# Shaping an antibody Fv against NIF3 1

A helical glutamate, flanked by a leucine and an aspartate, stands out on this face of the bacterial protein NIF3 1, where the starting antibody reaches it with both chains. The structures and binding effects described here all come from computation, and none is measured.

Target: MYKLNFFVPLEDKESVKEALFSIGVGRYEKYESCSFETLGAGQFKPIKDANPYIGKVNKLEKVQEYKVEMICSDELIKEAIKVLKESHPYEEVAYEVFKMEEF

Starting Fv: VH: QVQLQQPGAELVKPGASVKLSCKASGYLSEEDEMNWVKQRPGQGLEWIGNIAPVLEITNYNEKFKRKATLTVDTSSSTAYMQLSSLTSDDSAVYYCVRVILTPRSLYYWGQGTLVTVSA VL: DIVMTQAAPSVSVTPGESVSISCRSSKSLTRSNGNAYLYWFLQRPGQSPQLLIYRVSNRFSGVPDRFSGSGSGTAFTLRISRVEAEDVGVYYCLQKDPLTSTFGAGTKLELK

Co-folded model of the target and the binder:
Amino acid sequence: MYKLNFFVPLEDKESVKEALFSIGVGRYEKYESCSFETLGAGQFKPIKDANPYIGKVNKLEKVQEYKVEMICSDELIKEAIKVLKESHPYEEVAYEVFKMEEF
Amino acid sequence: QVQLQQPGAELVKPGASVKLSCKASGYLSEEDEMNWVKQRPGQGLEWIGNIAPVLEITNYNEKFKRKATLTVDTSSSTAYMQLSSLTSDDSAVYYCVRVILTPRSLYYWGQGTLVTVSA
Amino acid sequence: DIVMTQAAPSVSVTPGESVSISCRSSKSLTRSNGNAYLYWFLQRPGQSPQLLIYRVSNRFSGVPDRFSGSGSGTAFTLRISRVEAEDVGVYYCLQKDPLTSTFGAGTKLELK
Repeated sequence: MYKLNFFVPLEDKESVKEALFSIGVGRYEKYESCSFETLGAGQFKPIKDANPYIGKVNKLEKVQEYKVEMICSDELIKEAIKVLKESHPYEEVAYEVFKMEEF
Repeated sequence: QVQLQQPGAELVKPGASVKLSCKASGYLSEEDEMNWVKQRPGQGLEWIGNIAPVLEITNYNEKFKRKATLTVDTSSSTAYMQLSSLTSDDSAVYYCVRVILTPRSLYYWGQGTLVTVSA
Repeated sequence: DIVMTQAAPSVSVTPGESVSISCRSSKSLTRSNGNAYLYWFLQRPGQSPQLLIYRVSNRFSGVPDRFSGSGSGTAFTLRISRVEAEDVGVYYCLQKDPLTSTFGAGTKLELK
């Protein structure tokens, strides 16, 4: 079982969530469409040799975005990452994948 | 329903500052983005900047970064723009625009405030 | 630093006929998910701008179906069929990204 976290603008959050739910991400026992989300201030500074889609090289930028967290089965994690990248507005998607311990 | 209330006009002197208000109906939430737009007489629209009211994150058009300061008072649902060091080039209509950050990304415009900088 | 260009400062059309208004961007507005955040506004004489089209091709509530938007990448078009007198005004395109927004210079619609 994996925990998938990704960062997404508010305008695109629900469409990305729905794309992931549609392939079975966020299923846990008798529940589906399971997620948790947190509003936050994302921050970045593109550095020398970056070609940023948004912002400017060497300028600290802040954006309002959501961190979205979902549980994902081992069988789905690779397809989930593919779907995330296809549905996400950015070419370079911020995401994290963690293996969950089972007790 | 989204409605925005702006004062109709402001007469100011060169070198002074002015603070324009934009009162929104209802409460400002994380779904809101308050934008400001300049229009000189007979000319097009220029985007000045925006503010996300809950986290108070601001972004500015570089042209206006030293001219305009955006703030918000969420308790009164009012966005503000302060224009500093006024010159005749600042004489324009200034619109506030409430953008709803949903899949539709809908735009609701105020009636505008006419700022006149008298020589 | 996206530049939005509306090459025609004005267009003239005979009432009842159709017209197209073009908008081009200096960079592709099409994101990796296929969406573009491109908007069209109409400003009638003496009025505030009003939203016509959001996200390239979607009509805002109450906008007649004779208005349609299309395009992708760097090239976008607003088409107005069966033009009426109330359509007179200045049409602006706008691009929005997470940080900034940029308007085109506007295209004035006039009746012949």

Numbering runs sequentially along each chain. Antibody residues are labelled heavy or light, and all others belong to the target.

## The strand face and the loop around Pro89

The first candidate, heavy p.Val54Thr, is predicted to be neutral. Threonine sits closer against Leu39 than the similarly sized valine, while heavy Glu31 loses Leu10. The starting Fv remains the working design.

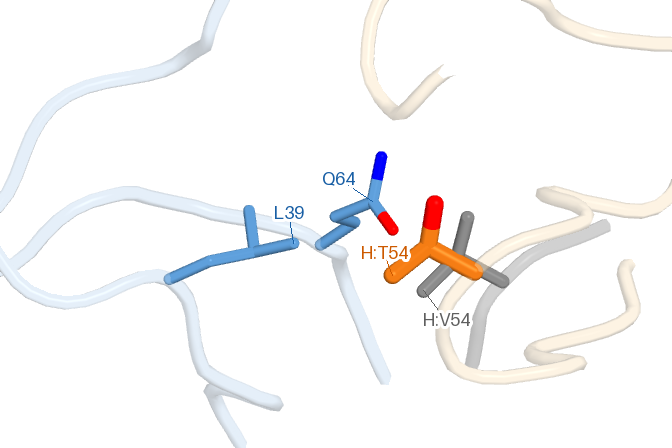
Heavy p.Val54Thr near Leu39 and Gln64, with the old side chain gray, the new one orange and target residues blue. Each close-up shows one of several predicted models, with close polar atoms joined by dashes; the description keeps to bonds found in a majority of the models.

With heavy p.Leu101Ile + light p.Ser32Asn, predicted affinity holds level. In CDR-H3, isoleucine keeps Leu10 but gives up Glu11. In CDR-L1, serine hydrogen-bonds to the backbone of His88, Pro89 and Tyr90, whereas asparagine bonds to that of Lys85, His88 and Pro89 and rests against Tyr90 and Glu91. Neither change is kept.

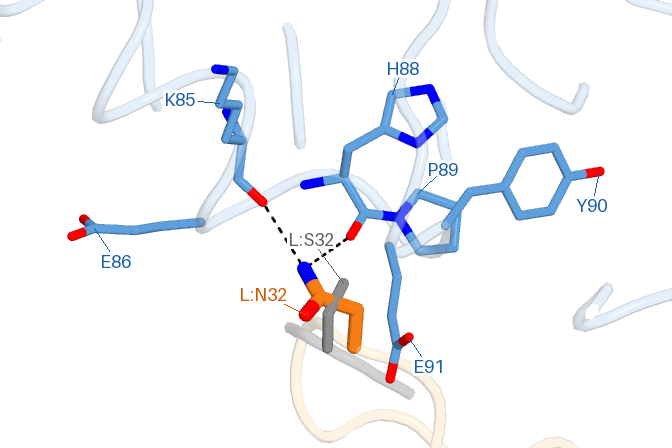
Light p.Ser32Asn beside Lys85, His88, Pro89, Tyr90 and Glu91.

Heavy p.Ile57Leu + light p.Ser32Asn + light p.Asp97Asn is predicted to be beneficial. Heavy Leu57 inherits contacts with Ala41, Lys62 and Gln64, light Asn97 stays against Ile54, and light Asn32 again reaches Lys85 and Glu91. Shedding a negative charge may suit this acidic site, but no change can take sole credit. All three enter the working design.

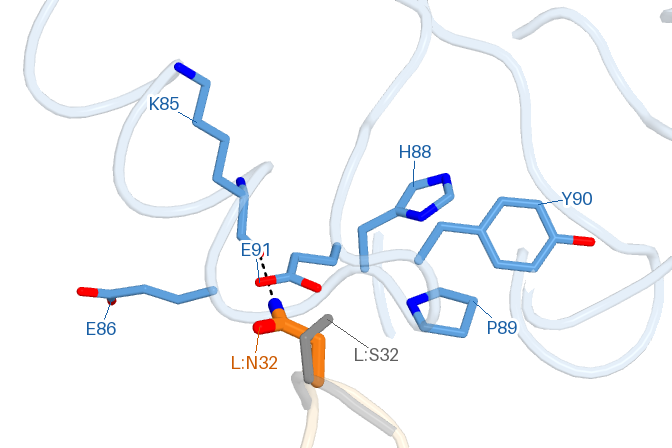
Light p.Ser32Asn with Lys85, Pro89, Tyr90 and Glu91 around it.

For heavy p.Leu57Phe + light p.Asn32Leu, predicted affinity falls sharply. The phenylalanine trades Gln64 for Val63, and heavy Glu30 loses its backbone hydrogen bond to Gln64. Light Leu32, whose side chain cannot hydrogen-bond, touches only Glu91, and the bonds to Lys85 and Pro89 disappear. Either change could be responsible, and both are discarded.

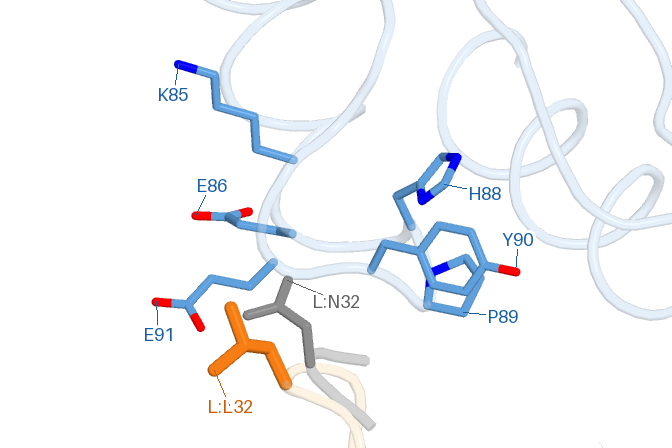
Light p.Asn32Leu facing Lys85, Pro89, Tyr90 and Glu91.

## Around Glu11, Asp12 and Tyr53

Predicted affinity rises with heavy p.Pro103Ser + light p.Pro98Tyr. Heavy position 103 only grazes Glu11, before and after. In CDR-L3, proline touches Ile54 and Val63, while tyrosine spans Pro9, Glu11, Ile54 and Tyr90 and hydrogen-bonds to Asp12. A ring with a polar tip plausibly suits this partly nonpolar, partly acidic patch, though the changes are not tested separately. Light Lys96 also forms a salt bridge with Glu11 as heavy Ser105 loses its bond there. The pair is carried forward.

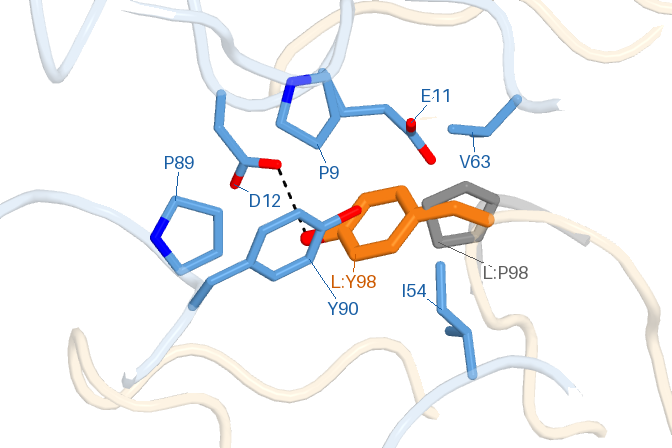
Light p.Pro98Tyr among Pro9, Glu11, Asp12, Ile54 and Tyr90.

On its own, light p.Arg31Leu is predicted to be beneficial. Leucine preserves the contacts with Tyr53 and Pro89 but forgoes arginine's hydrogen bond to Tyr53. The contacts alone do not explain the gain; perhaps a long, positively charged side chain is costly to confine against these rings. Leucine joins the working design.

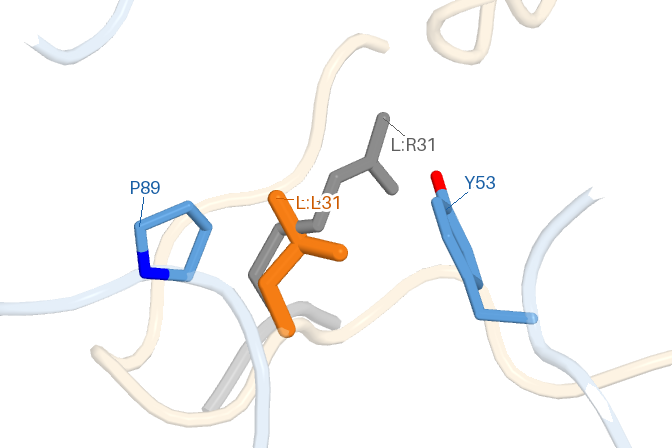
Light p.Arg31Leu against Tyr53 and Pro89.

Heavy p.Ser103Asp leaves predicted affinity about the same. In the working design, serine now shows a backbone-to-backbone hydrogen bond with Glu11. Aspartate retains it, as suits a bond that needs no side chain. Serine stays.

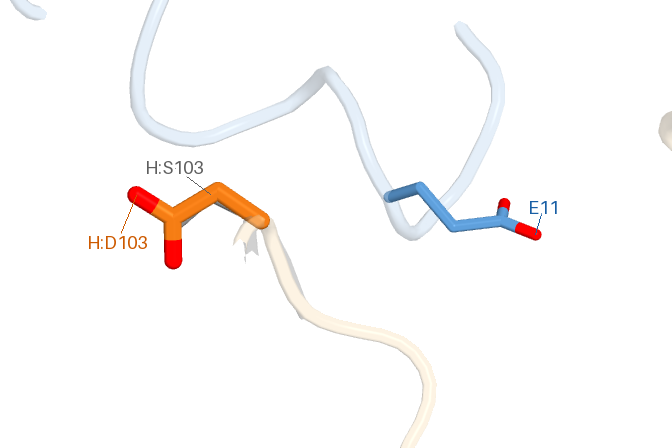
Heavy p.Ser103Asp next to Glu11.

## CDR-H1 and the light-chain loops

The candidate heavy p.Glu30Lys + light p.Asn97Glu is predicted to be deleterious. Lysine still lies along Leu39 but cannot accept a hydrogen bond from Tyr66 as glutamate can. Light Glu97 has no stable target contact, whereas asparagine rests against Tyr53 and Ile54. Both losses may matter, and the pair is dropped.

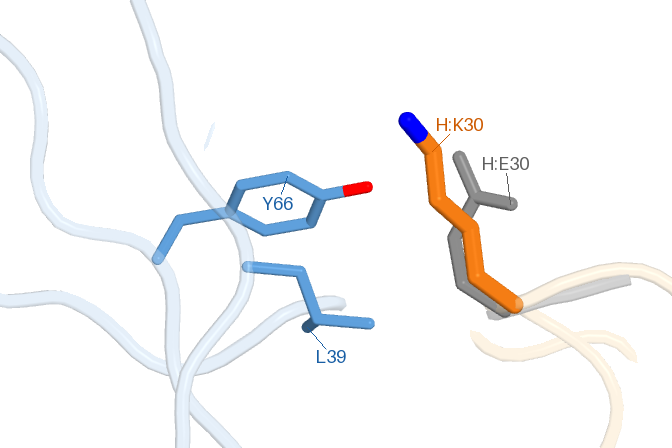
Heavy p.Glu30Lys beside Leu39 and Tyr66.

Light p.Leu31Glu is neutral in the prediction. Glutamate keeps Pro89, loses Tyr53 and brings a like charge near Asp12, and light Asn33 slips off Pro89. These apparent drawbacks cost little, suggesting that the earlier gain owes more to removing arginine than to adding a hydrophobic group. Leucine remains.

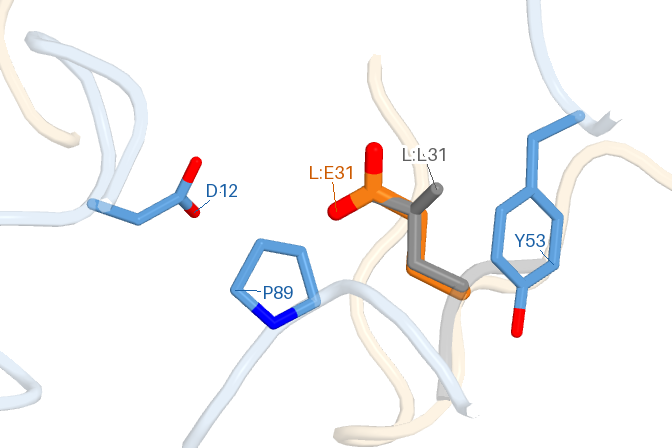
Light p.Leu31Glu near Asp12, Tyr53 and Pro89.

Predicted affinity falls with heavy p.Leu101Gly + light p.Tyr98Gln. Glycine has no side chain to cover Leu10 and Glu11. Glutamine finds hydrogen bonds to Tyr90 and the Gln64 backbone, but gives up tyrosine's contacts with Glu11, Asp12, Tyr53 and Pro89. The new bonds apparently cannot offset the combined losses, so neither change is adopted.

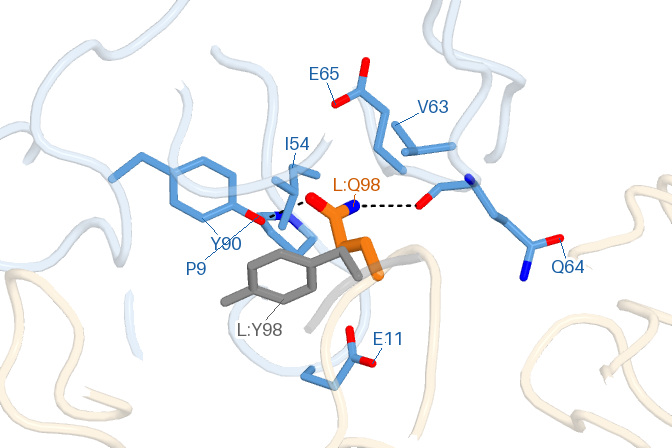
Light p.Tyr98Gln among Pro9, Ile54, Val63, Gln64 and Tyr90.

Light p.Leu99Ile makes no appreciable difference to predicted affinity. Both isomers nestle against Ile54, Glu61 and Val63, so this spot seems tolerant of either branching pattern. The working design keeps leucine.

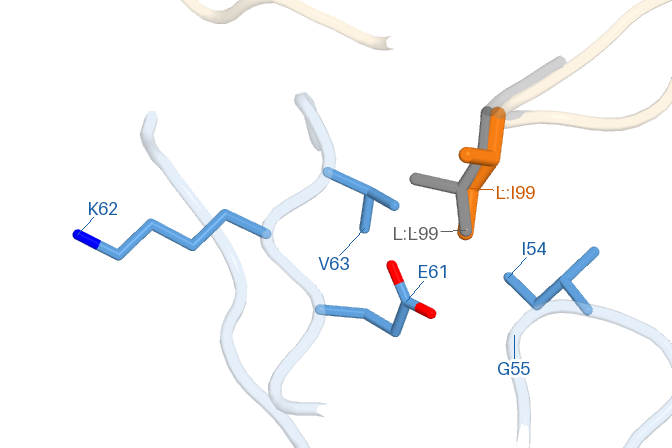
Light p.Leu99Ile against Ile54, Glu61 and Val63.

The combination heavy p.Ser105Asn + light p.Tyr37Phe + light p.Asn97Glu is predicted to be deleterious. Heavy position 105 stays marginal to Glu11. Phenylalanine keeps Glu11 but lacks the hydroxyl that bonds to Asp12, and light Glu97 only brushes Tyr53, Ile54 and Gly55. That glutamate is a recurring suspect, though never isolated. The candidate is set aside.

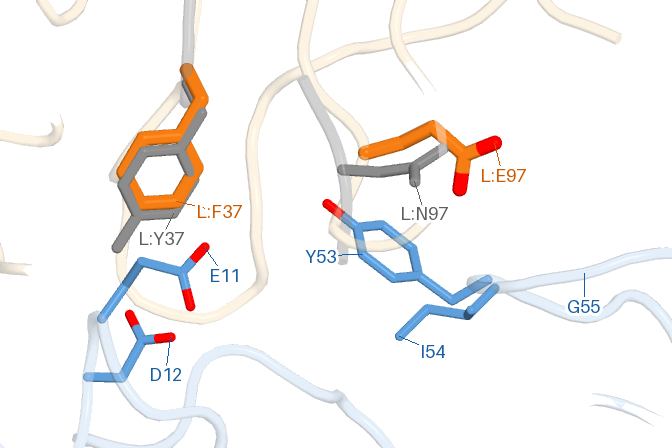
Light p.Tyr37Phe + light p.Asn97Glu near Glu11, Asp12, Tyr53 and Ile54.

## The CDR3 loops and the rim

With heavy p.Ser103Pro + light p.Tyr98Pro, predicted affinity falls steeply. Heavy Pro103, lacking a backbone NH, loses the hydrogen bond to Glu11. Light Pro98 touches only Ile54, abandoning the rest of tyrosine's broad footprint. Heavy Ser105 regains its bond to Glu11, evidently too little to compensate. Serine and tyrosine are retained.

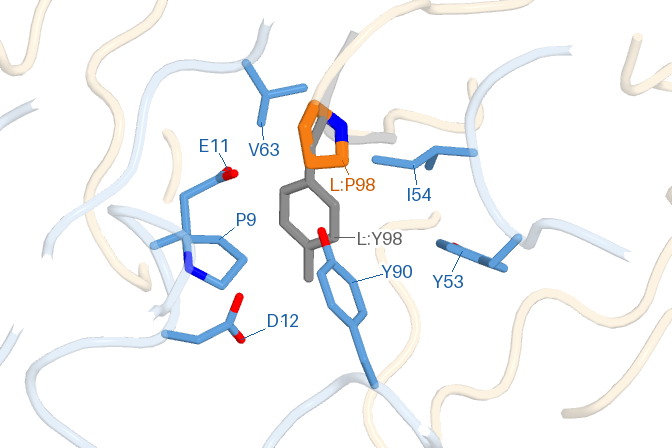
Light p.Tyr98Pro amid Pro9, Glu11, Asp12, Ile54 and Tyr90.

Heavy p.Ala52Leu + heavy p.Leu101Phe + light p.Ser28Asn is predicted to be deleterious. The larger heavy-chain residues keep the same partners, Gln64 for position 52 and Leu10 and Glu11 for position 101, while light position 28 still just skims Tyr53. Light Lys96 loses its salt bridge to Glu11, possibly because added bulk disturbs the fit. None of the changes is kept.

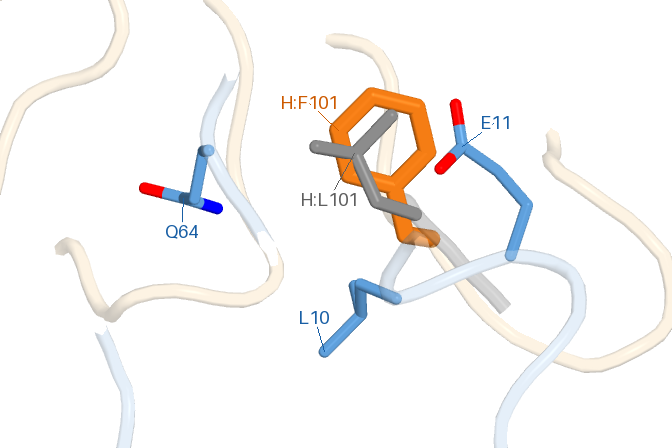
Heavy p.Leu101Phe with Leu10, Glu11 and Gln64.

Light p.Ser28Arg is predicted to be neutral. Like serine, arginine scarcely reaches Tyr53, so it probably faces mostly solvent. The working design is unchanged.

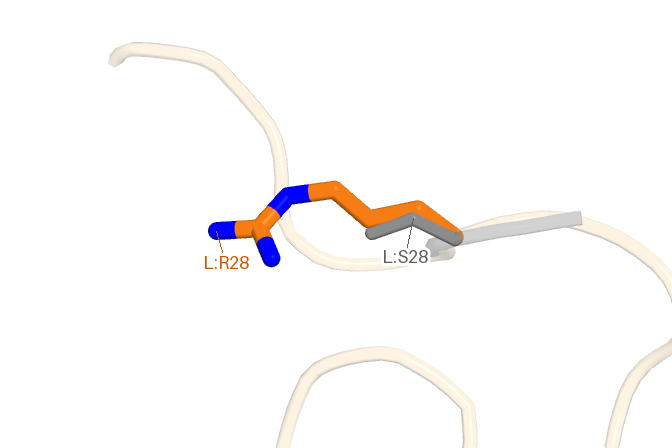
Light p.Ser28Arg, with no target residue close enough to be drawn.

## The assembled interface

The best design carries heavy p.Ile57Leu + heavy p.Pro103Ser + light p.Arg31Leu + light p.Ser32Asn + light p.Asp97Asn + light p.Pro98Tyr. Its predicted affinity is far above that of the starting Fv, and its interface is modelled with confidence.

Final Fv: VH: QVQLQQPGAELVKPGASVKLSCKASGYLSEEDEMNWVKQRPGQGLEWIGNIAPVLELTNYNEKFKRKATLTVDTSSSTAYMQLSSLTSDDSAVYYCVRVILTSRSLYYWGQGTLVTVSA VL: DIVMTQAAPSVSVTPGESVSISCRSSKSLTLNNGNAYLYWFLQRPGQSPQLLIYRVSNRFSGVPDRFSGSGSGTAFTLRISRVEAEDVGVYYCLQKNYLTSTFGAGTKLELK

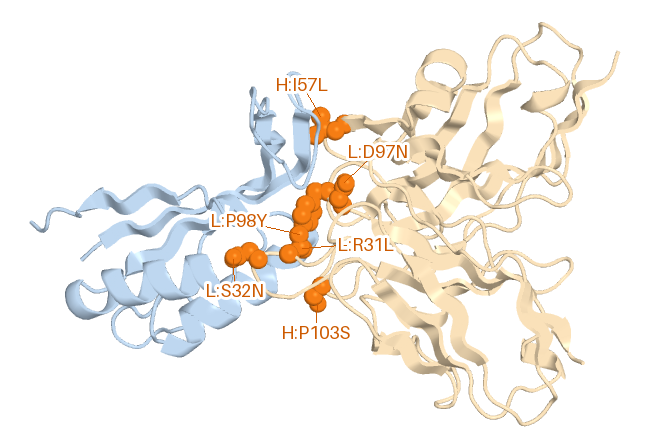
The final complex, with the target pale blue, the antibody pale orange and side chains that differ from the start as orange spheres.

Around Glu11 and Asp12, the predictions favor tyrosines at light 98 and 37, whose rings make contact while their hydroxyls bond to Asp12. Light Lys96 supplies a countercharge to Glu11, heavy 103 a backbone hydrogen bond, and heavy 101 a medium aliphatic side chain over Leu10.

Along the backbone from Lys85 to Pro89, they favor small hydrogen-bonding residues such as light Asn32 and Asn33. Near Tyr53 and Ile54, leucine or glutamate fares better than arginine at light 31, uncharged asparagine fits light 97, and leucine or isoleucine serves at light 99. On the strands, the favored design places heavy Leu55 and Leu57 across Leu39, Ala41 and Gln64, with heavy Glu30 bonding to Tyr66.

The predictions argue against restoring both CDR3 prolines and against pairing heavy Phe57 with light Leu32. Glutamate at light 97, and glycine or phenylalanine at heavy 101, also warrant caution, although each appears only alongside other changes.